# An antibody Fv against a bacterial YcgL domain-containing protein

The target, a YcgL domain-containing protein (residues cited without a prefix): METNVQPDDSVKDQWAFIVVQNPGTGSEQFMGFKTPENEQEFIPAFATKPEAEQCFLLMPKDIMNNKYEIQAIHRDDLILTARNNGFDVFLMDEKSCIKKKL

The starting Fv (H: for heavy, L: for light, each numbered sequentially): VH: QVQLVQSGAEVKKPGASVKVSCKASGYAFTHFAINWMRQAPGQGLEWMGWINPRTGRTKYADKFQGRVTFTLDTSISTAYMELSRLRSDDTAVYYCARLINDFSKKSYWGQGTLVTVSS VL: DVVMTQSPLSLPVTLGQPASISCRSSQSLDDDNGDTNLHWYLQKPGQSPQLLIYKVSNRASGVPDRFSGSGSGTDFTLKISRVEAEDVGVYYCMQQNTDTVTFGQGTKLEIK

Structure prediction before any mutation:
């Protein structure tokens, strides 16, 4: 029997999941991409870990020579850091479709 | 703006230890390694190692292994470098830096901390 | 460990003339992802090092186009097409892999 307590949706929206390259090393970094149309750099972000995991499975294996990990990050931190480095942040679904720009 | 601000100059005697702080601002501190370098007077840059602020993992250059320790206080976005058993040839300016990677096309260096070791 | 060797170590140049600095690594800096993580820094007198060129040939923000970088594998070159007084300082090449960072010895550029 599920509880009657509804989760606070504002707390869920404070967080996102991203793919991190070479976790735990001196070269740890967010995994970023370029759009083919105008080469704008972006960070894919996901509302849930399963969406991130599913989308990651669709990525080409050649680009996956490094080690990768899916990590939670506060959205304000992600947006600030991406903006300071010239990246957009796109909230995406498990099929690599863009839901919105953060 | 991304900024790294280091603690002030220090004068130490041989055999002592020094601890230099590096306070970061303007980015997600835990997601970028902090590298430490030093530069003796009239000499080139020398890499000492890195710390990953998310995990606390470290890599020390072989030359400093056993004498240097990197630590963190993530609640104040600060990294520390402690060098022990100081000798006169440890006299140098010590730098912290966030170095370039595929995500970040810029590097950010602290202003440097002069450590003078003299008897 | 990767060893980085710069030449020359001292580079006196007449204003307005070109300058060229060589950097060699003890092993290839090309990685399996097609990146070459060789970077150039300039340390002006009394300042912290500043990024000049990243990944061989990309100028950092605000760097004049008289600076260019080239090379691959183990051999890299930084060129200044016309040296200006503000270019005085020490130039370092630097390699950065997932494990370590290595600087060259530095090239001191001076106006003669």
């Amino acid at each position: 029997m599920e509880t009657n307590v509804q989760p606070d949706d504002s707390v869920k929206d404070q967080w996102a999941f991203i793919v991190v390259q070479n976790p735990g090393t001196g070269s740890e970094q967010f995994m970023g991409f370029k759009t083919p149309e105008n080469e704008q750099e972006f960070i894919p972000a996901f509302a849930t870990k399963p969406e991130a995991e599913q989308c990651f499975l669709l990525m080409p294996k050649d680009i996956m020579n490094n080690k990768y990990e899916i990590q939670a990050i506060h959205r304000d931190d992600l947006i600030l850091t991406a903006r300071n480095n010239g990246f957009d942040v796109f909230l995406m679904d498990e099929k690599s479709c863009i839901k919105k720009k953060l | 703006q991304v900024q790294l601000v280091q603690s002030g100059a220090e004068v130490k005697k041989p055999g002592a230890s020094v601890k230099v702080s590096c306070k970061a601002s303007g980015y997600a501190f835990t997601h970028f390694a902090i590298n430490w370098m030093r530069q003796a007077p009239g000499q080139g840059l020398e890499w000492m190692g890195w710390i990953n602020p998310r995990t606390g993992r470290t890599k020390y250059a072989d030359k400093f292994q056993g004498r240097v320790t990197f630590t963190l206080d993530t609640s104040i976005s600060t990294a520390y470098m402690e060098l022990s058993r100081l000798r006169s040839d440890d006299t140098a300016v010590y730098y912290c830096a966030r170095l370039i990677n595929d995500f970040s096309k810029k590097s950010y260096w602290g202003q440097g901390t002069l450590v003078t070791v003299s008897s | 460990d990767v060893v980085m060797t710069q030449s020359p170590l001292s580079l006196p140049v007449t204003l307005g003339q070109p300058a060229s600095i060589s950097c060699r690594s003890s092993q290839s800096l090309d990685d399996d992802n097609g990146d070459t993580n060789l970077h150039w820094y300039l340390q002006k007198p009394g300042q912290s090092p500043q990024l000049l060129i990243y990944k061989v040939s990309n100028r950092a923000s605000g760097v004049p186009d008289r600076f260019s970088g080239s090379g691959s594998g183990t051999d890299f070159t930084l060129k200044i097409s016309r040296v200006e007084a503000e270019d005085v300082g020490v130039y370092y090449c630097m390699q950065q892999n997932t494990d370590t960072v290595t600087f060259g010895q530095g090239t001191k550029l001076e106006i003669k």

Every structure and outcome here comes from computing and comparing models of the complex, and none has been measured.

## The light-chain loops

L:Asn33, in CDR-L1, only grazes the target's Asp62 and Asn66. How does L:p.Asn33Ser alter the way the binder recognises the target?

Prediction: Recognition is essentially unchanged. Serine brushes Asp62 and Asn65, so one small polar residue seems as good as another here. The starting sequence remains the working design.

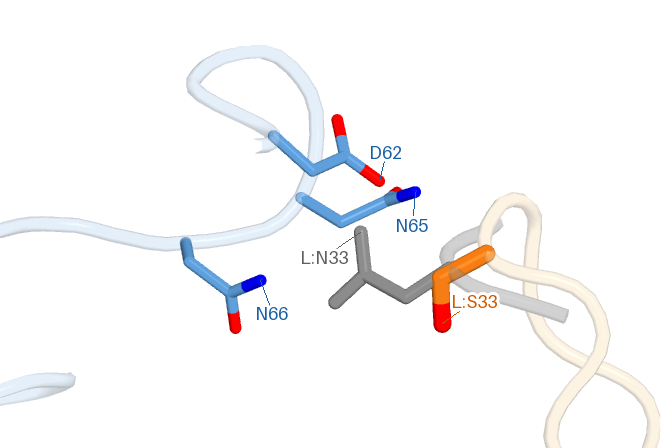
L:p.Asn33Ser, with the old side chain in gray, the new one in orange, and target residues Asp62, Asn65 and Asn66 in blue. Throughout, dashed lines are the polar contacts of just the one model drawn; the discussion ignores those that don't recur across predictions.

L:Asn97, in CDR-L3, makes a backbone hydrogen bond to Ser27. What's L:p.Asn97Lys likely to do to binding?

Prediction: Likely diminish it. The variant has no reliable placement on the target and is dropped. A long, charged side chain may disturb the loop that presents this backbone.

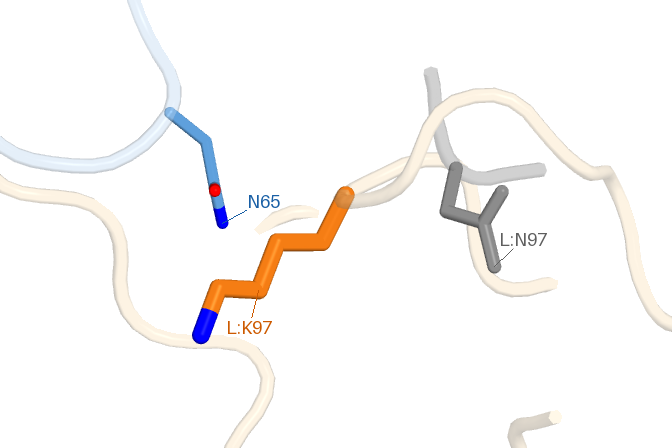
L:p.Asn97Lys, shown with the target's Asn65.

## The heavy-chain loops

H:Ala28, in CDR-H1, rests against Asp77 and makes a backbone hydrogen bond to Thr81, while H:Thr55, in CDR-H2, skims Gly24. Does H:p.Ala28His with H:p.Thr55Asn improve binding, or is it a liability?

Prediction: It's a serious liability. No dependable complex emerges, and neither mutation is kept. Histidine may be too bulky beside the target's helix, but either change could be responsible.

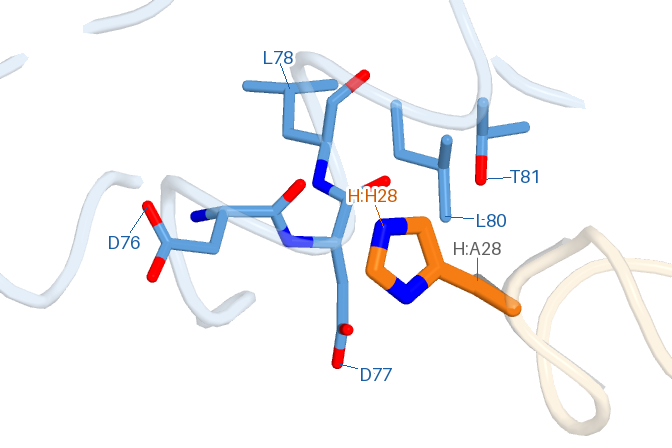
H:p.Ala28His, overlaid on the earlier design's pose, near Asp77, Leu80 and Thr81.

H:Arg54, in CDR-H2, forms salt bridges with Glu28 and Glu69 and a hydrogen bond to Gln71. H:Phe103, in CDR-H3, lies against Phe30, Ile43, Thr81, Asn85 and Phe87, with a backbone hydrogen bond to Gln29. How do H:p.Arg54Leu and H:p.Phe103Glu together alter recognition?

Prediction: Recognition worsens sharply. The binding mode becomes uncertain, and the pair is discarded. Leucine cannot form salt bridges, and glutamate brings charge to a largely nonpolar patch, so both are plausible causes.

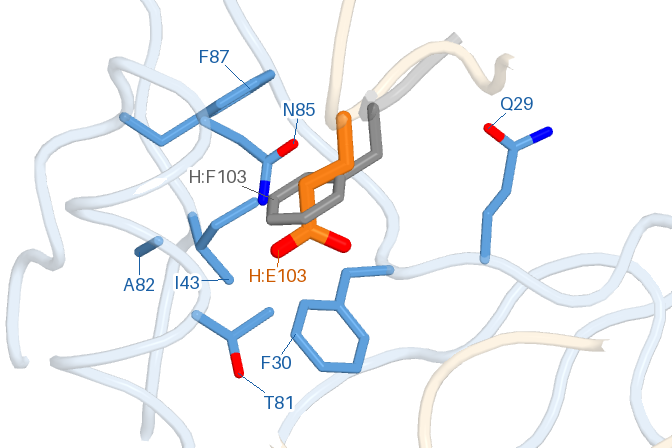
H:p.Phe103Glu, overlaid on the earlier design's pose, among Phe30, Ile43 and Phe87.

H:His31, in CDR-H1, touches Ile73 and shares Phe30 with H:Phe103. What are H:p.Phe103Ser and H:p.His31Met likely to do to binding?

Prediction: Likely diminish it greatly. The variant cannot be placed with confidence and is set aside. Removing both rings may leave the patch around Phe30 poorly covered, though their separate effects are unknown.

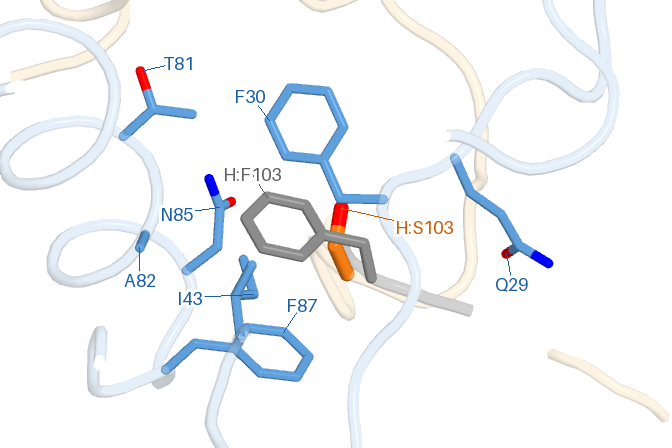
H:p.Phe103Ser, with Phe30, Ile43, Asn85 and Phe87.

Now take H:His31 alone, against Phe30 and Ile73. Does H:p.His31Glu improve binding, or is it a liability?

Prediction: It's a liability. There is no trustworthy pose, and histidine stays. A carboxylate probably suits neither those hydrophobic neighbours nor the nearby Glu28.

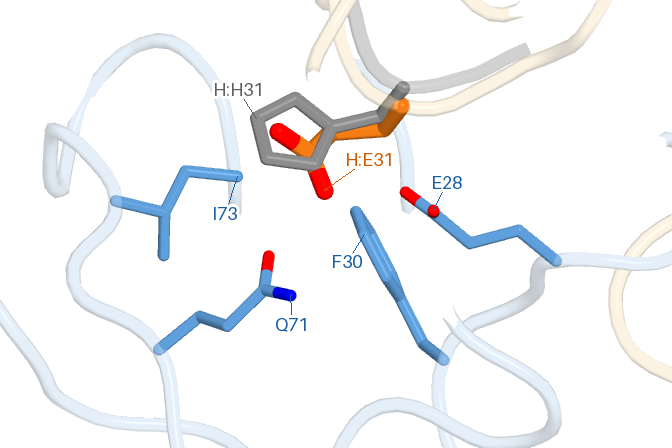
H:p.His31Glu beside Glu28, Phe30 and Ile73.

## CDR-H3 and its surroundings

H:Asn101 leans on Gln29. How does H:p.Asn101Gln alter recognition of the target?

Prediction: Recognition improves. Glutamine hydrogen-bonds to the backbone of Glu28, plausibly because its amide reaches further. Elsewhere, H:Tyr108 gains a hydrogen bond to the Asn84 backbone and L:Thr98 meets Asn22. H:Phe103 picks up Gly32 while losing Thr81, Asn85 and its bond to Gln29. The mutation enters the working design.

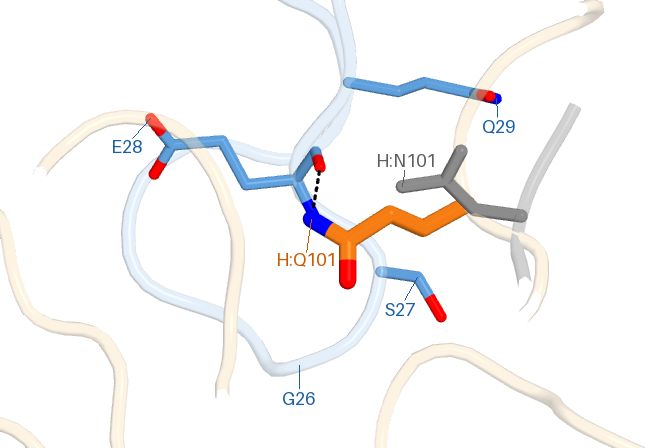
H:p.Asn101Gln alongside Gly26, Ser27, Glu28 and Gln29.

In this working design, H:Arg98 hydrogen-bonds to Asn85, and L:Asn33 to Asn66. What are H:p.Arg98Pro and L:p.Asn33Val likely to do to binding?

Prediction: Likely very little. Proline makes no lasting contact, and valine just reaches Asp62 and Tyr68. H:Gln101 loses its bond to Glu28 and L:Thr98 leaves Ser27, while H:Tyr27 gains Thr81. The contacts do not explain why these losses cost so little. Neither mutation is carried forward.

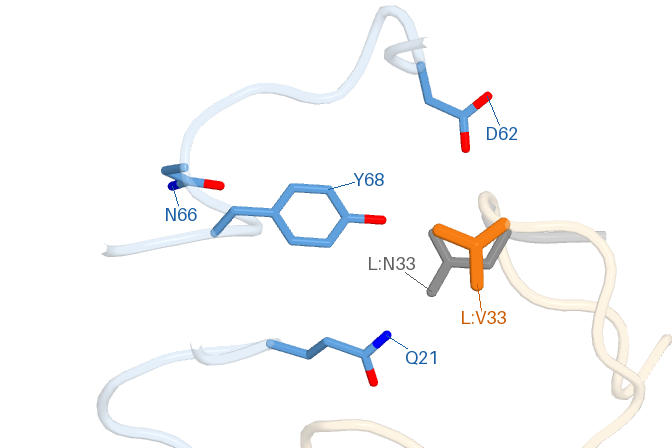
L:p.Asn33Val near Asp62, Asn66 and Tyr68.

H:Phe103 now sits against Gly32, Glu41, Ile43 and Phe87. Does H:p.Phe103Trp improve binding, or is it a liability?

Prediction: It's a liability. Tryptophan keeps Gly32 and Ile43 but trades Glu41 and Phe87 for Phe30 and Met31. L:Asn33 also exchanges its Asn66 hydrogen bond for contact with Asp62. The larger ring may not fit the same seat, and the variant is dropped.

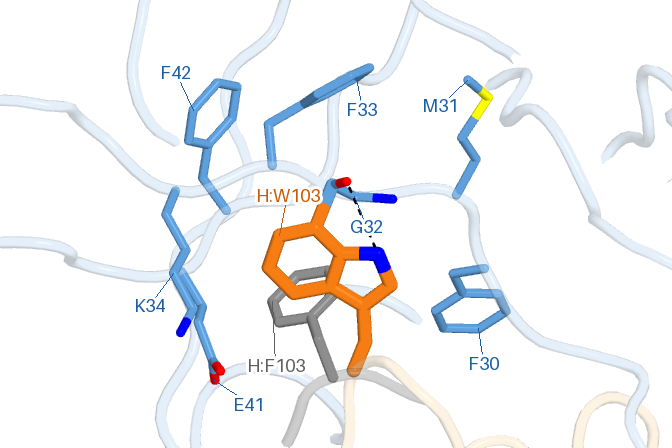
H:p.Phe103Trp, with Phe30, Met31, Gly32 and Glu41.

H:Ser104 has only glancing contact with Asn85 and Phe87, as H:Lys105 now does with Glu41. How do H:p.Ser104Pro and H:p.Lys105Pro alter recognition?

Prediction: Recognition improves. H:Pro104 settles against Asn85 and Phe87, while H:Pro105 still only grazes Glu41. H:Gln1, H:Tyr27 and H:Lys106 gain contacts with Asn84, Thr81 and Asn85 respectively, though H:Tyr108 loses its hydrogen bond. Proline restricts the backbone, so the pair may hold the loop in a shape that fits. Both join the working design.

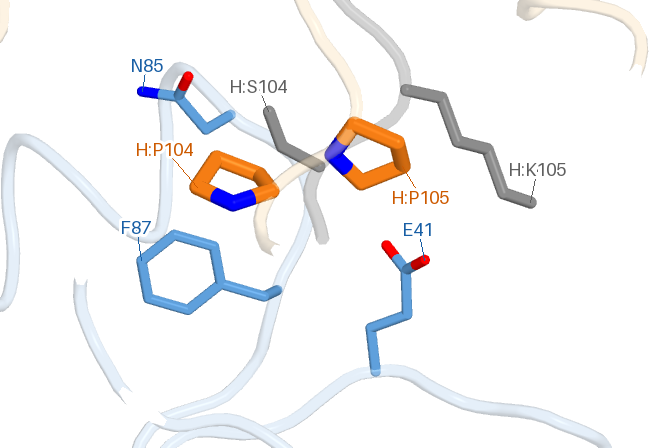
H:p.Ser104Pro and H:p.Lys105Pro, with Glu41, Asn85 and Phe87.

## Around the target's Phe30

H:Phe32, in CDR-H1, presses on Phe30 and Thr81. What's H:p.Phe32Ser likely to do to binding?

Prediction: Likely diminish it. Serine merely brushes Glu28, while H:Lys106 loses its packing against Asn85 and L:Thr98 against Ser27. Serine is probably too small and polar to replace the ring, so phenylalanine stays.

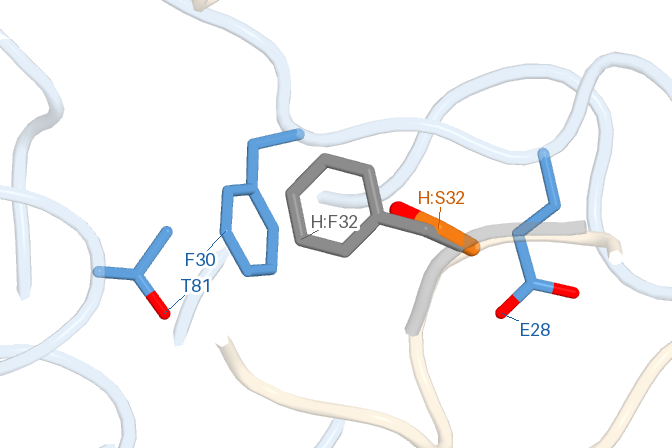
H:p.Phe32Ser near Glu28, Phe30 and Thr81.

H:His31 still touches Phe30 and Ile73, and H:Thr55 hardly reaches Gly24. Does H:p.His31Phe with H:p.Thr55Val improve binding, or is it a liability?

Prediction: It improves binding. H:Phe31 keeps both partners and adds Asp77, Leu78 and Thr81 on the helix, while H:Val55 closes onto Gly24. Better nonpolar packing seems to outweigh a lost salt bridge between H:Arg54 and Glu69 and the approach of L:Asp32 to the like-charged Asp62. Both mutations are kept, and neither can take sole credit.

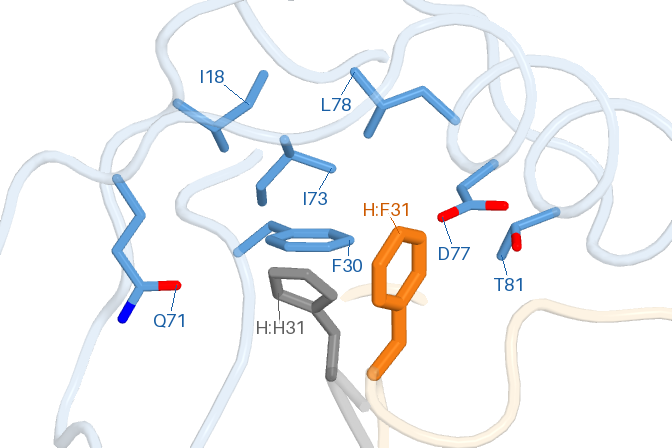
H:p.His31Phe among Phe30, Ile73, Asp77, Leu78 and Thr81.

H:Phe31 thus spans Phe30, Ile73 and the helix. H:Phe103 contacts Gly32, Glu41, Phe42, Ile43 and Phe87, and again has a backbone hydrogen bond to Gln29. How do H:p.Phe31Leu and H:p.Phe103Arg alter recognition?

Prediction: Recognition worsens greatly. Leucine gives up Asp77 and Leu78, and arginine retains only Gly32. H:Asp102 gains a hydrogen bond to Gln29, but thinner packing and a charge at a largely nonpolar site probably matter more. The pair is rejected.

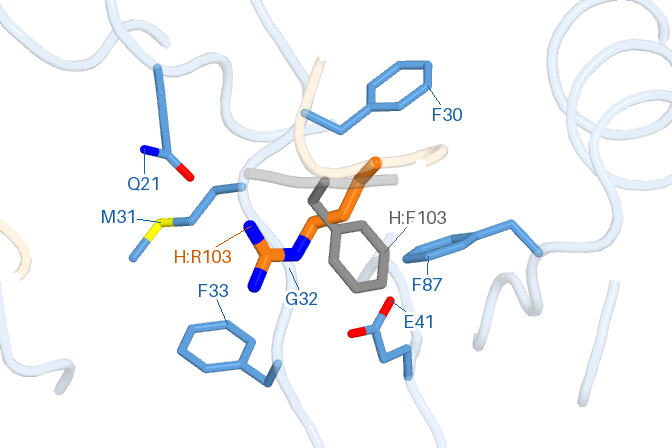
H:p.Phe103Arg, with Phe30, Gly32, Glu41 and Phe87.

H:Phe103 therefore remains against Gly32, Phe87 and the strand from Glu41 to Ile43. What's H:p.Phe103Val likely to do to binding?

Prediction: Likely enhance it. Valine holds Gly32, Glu41, Ile43 and Phe87, although Phe42 and the Gln29 bond are lost and L:Thr98 leaves Ser27. Contacts alone do not explain the gain. Perhaps a compact, branched hydrophobe fits more easily beside the prolines. The working design takes the valine.

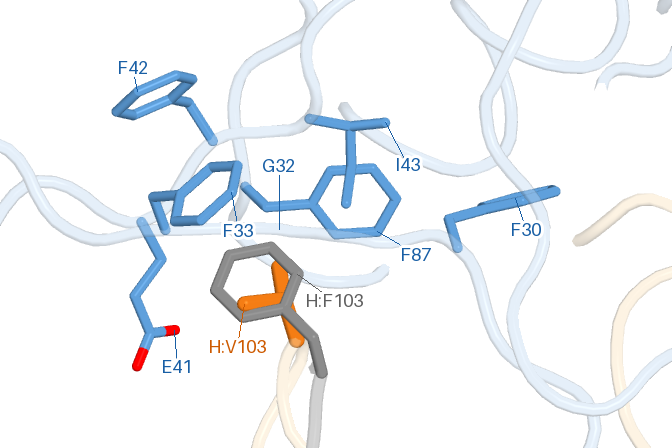
H:p.Phe103Val beside Gly32, Glu41, Ile43 and Phe87.

## The target's helix and its Gly24 to Gly26 loop

H:Phe32 now rests on Thr81 alone. Does H:p.Phe32His improve binding, or is it a liability?

Prediction: It's a major liability. No convincing pose is found, and the mutation is discarded. Together with the serine variant, this suggests that the position needs hydrophobic bulk, which a polar ring supplies poorly.

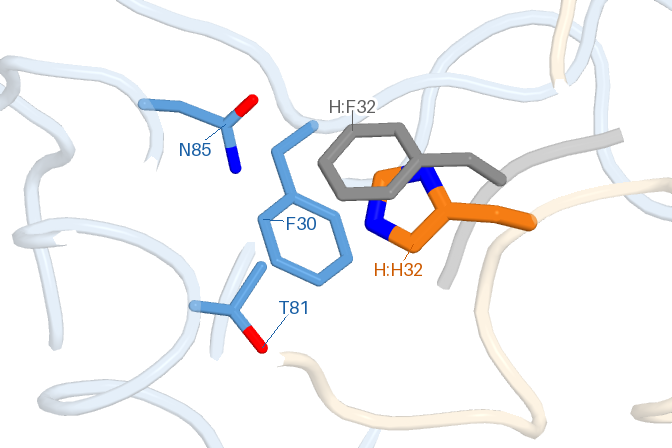
H:p.Phe32His, with Phe30, Thr81 and Asn85.

H:Lys106, in CDR-H3, is now only in light contact with Asn85 and Gly86. How does H:p.Lys106Asn alter recognition?

Prediction: Recognition stays about the same. Asparagine hydrogen-bonds to the Asn85 backbone, but H:Val103 loses Phe87, and the two effects may cancel. Lysine is retained.

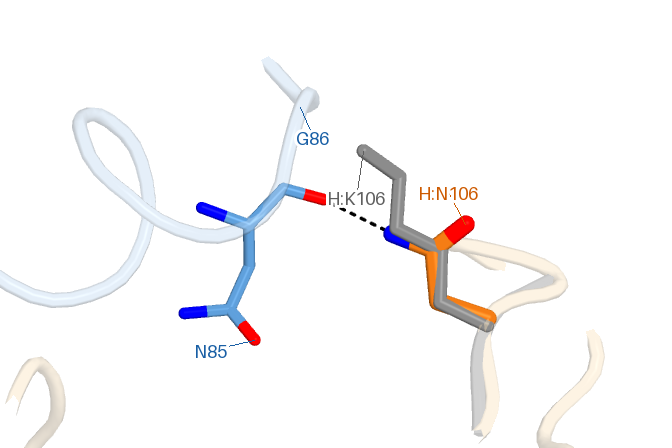
H:p.Lys106Asn next to Asn85 and Gly86.

H:Trp50, in CDR-H2, lies against Thr25 and Gly26. What's H:p.Trp50Leu likely to do to binding?

Prediction: Likely diminish it severely. The complex can no longer be modelled reliably, so tryptophan stays. A glycine-rich loop exposes its backbone, which a broad, flat indole probably supports better than leucine can.

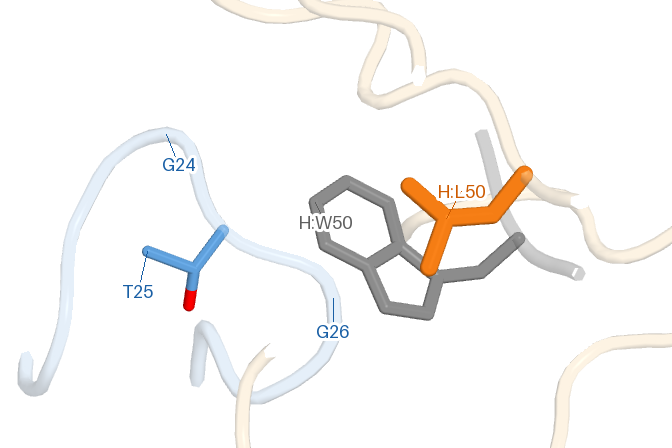
H:p.Trp50Leu beside Gly24, Thr25 and Gly26.

## The whole interface

The best design overall is the variant that introduced H:Val103: VH: QVQLVQSGAEVKKPGASVKVSCKASGYAFTFFAINWMRQAPGQGLEWMGWINPRVGRTKYADKFQGRVTFTLDTSISTAYMELSRLRSDDTAVYYCARLIQDVPPKSYWGQGTLVTVSS VL: DVVMTQSPLSLPVTLGQPASISCRSSQSLDDDNGDTNLHWYLQKPGQSPQLLIYKVSNRASGVPDRFSGSGSGTDFTLKISRVEAEDVGVYYCMQQNTDTVTFGQGTKLEIK

It carries H:p.His31Phe, H:p.Thr55Val, H:p.Asn101Gln, H:p.Phe103Val, H:p.Ser104Pro and H:p.Lys105Pro. Its interface is modelled with confidence, and its predicted binding is far better than that of the starting design.

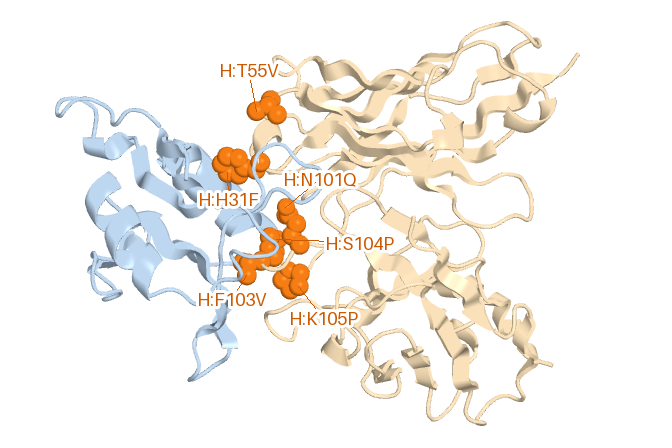
The final complex, with the target in pale blue, the binder in pale orange and side chains that differ from the start as orange spheres.

So what does this target want? Around Phe30, Ile73 and the helix bearing Thr81, the predictions favour hydrophobic rings at H:Phe31 and H:Phe32. On the Gly24 to Gly26 loop they favour the broad face of H:Trp50, accompanied by H:Val55, whose benefit is seen only together with H:Phe31. Nearby, the best model has H:Asn52 hydrogen-bonding to Thr25 and Glu28, and H:Arg54 pairing with both Glu28 and Glu69, though neither is tested alone.

In CDR-H3, they favour an amide that reaches the Glu28 backbone at H:Gln101, a compact hydrophobe against Ile43 and Phe87 at H:Val103, and the H:Pro104 and H:Pro105 pair. L:Asn33 and H:Lys106 appear tolerant of change.

They argue against polar replacements for H:Phe32, shrinking H:Trp50 to leucine, glutamate at H:31, tryptophan at H:103 and lysine at L:97. Charged or polar residues at H:103 also look best avoided, although each is seen only alongside another mutation.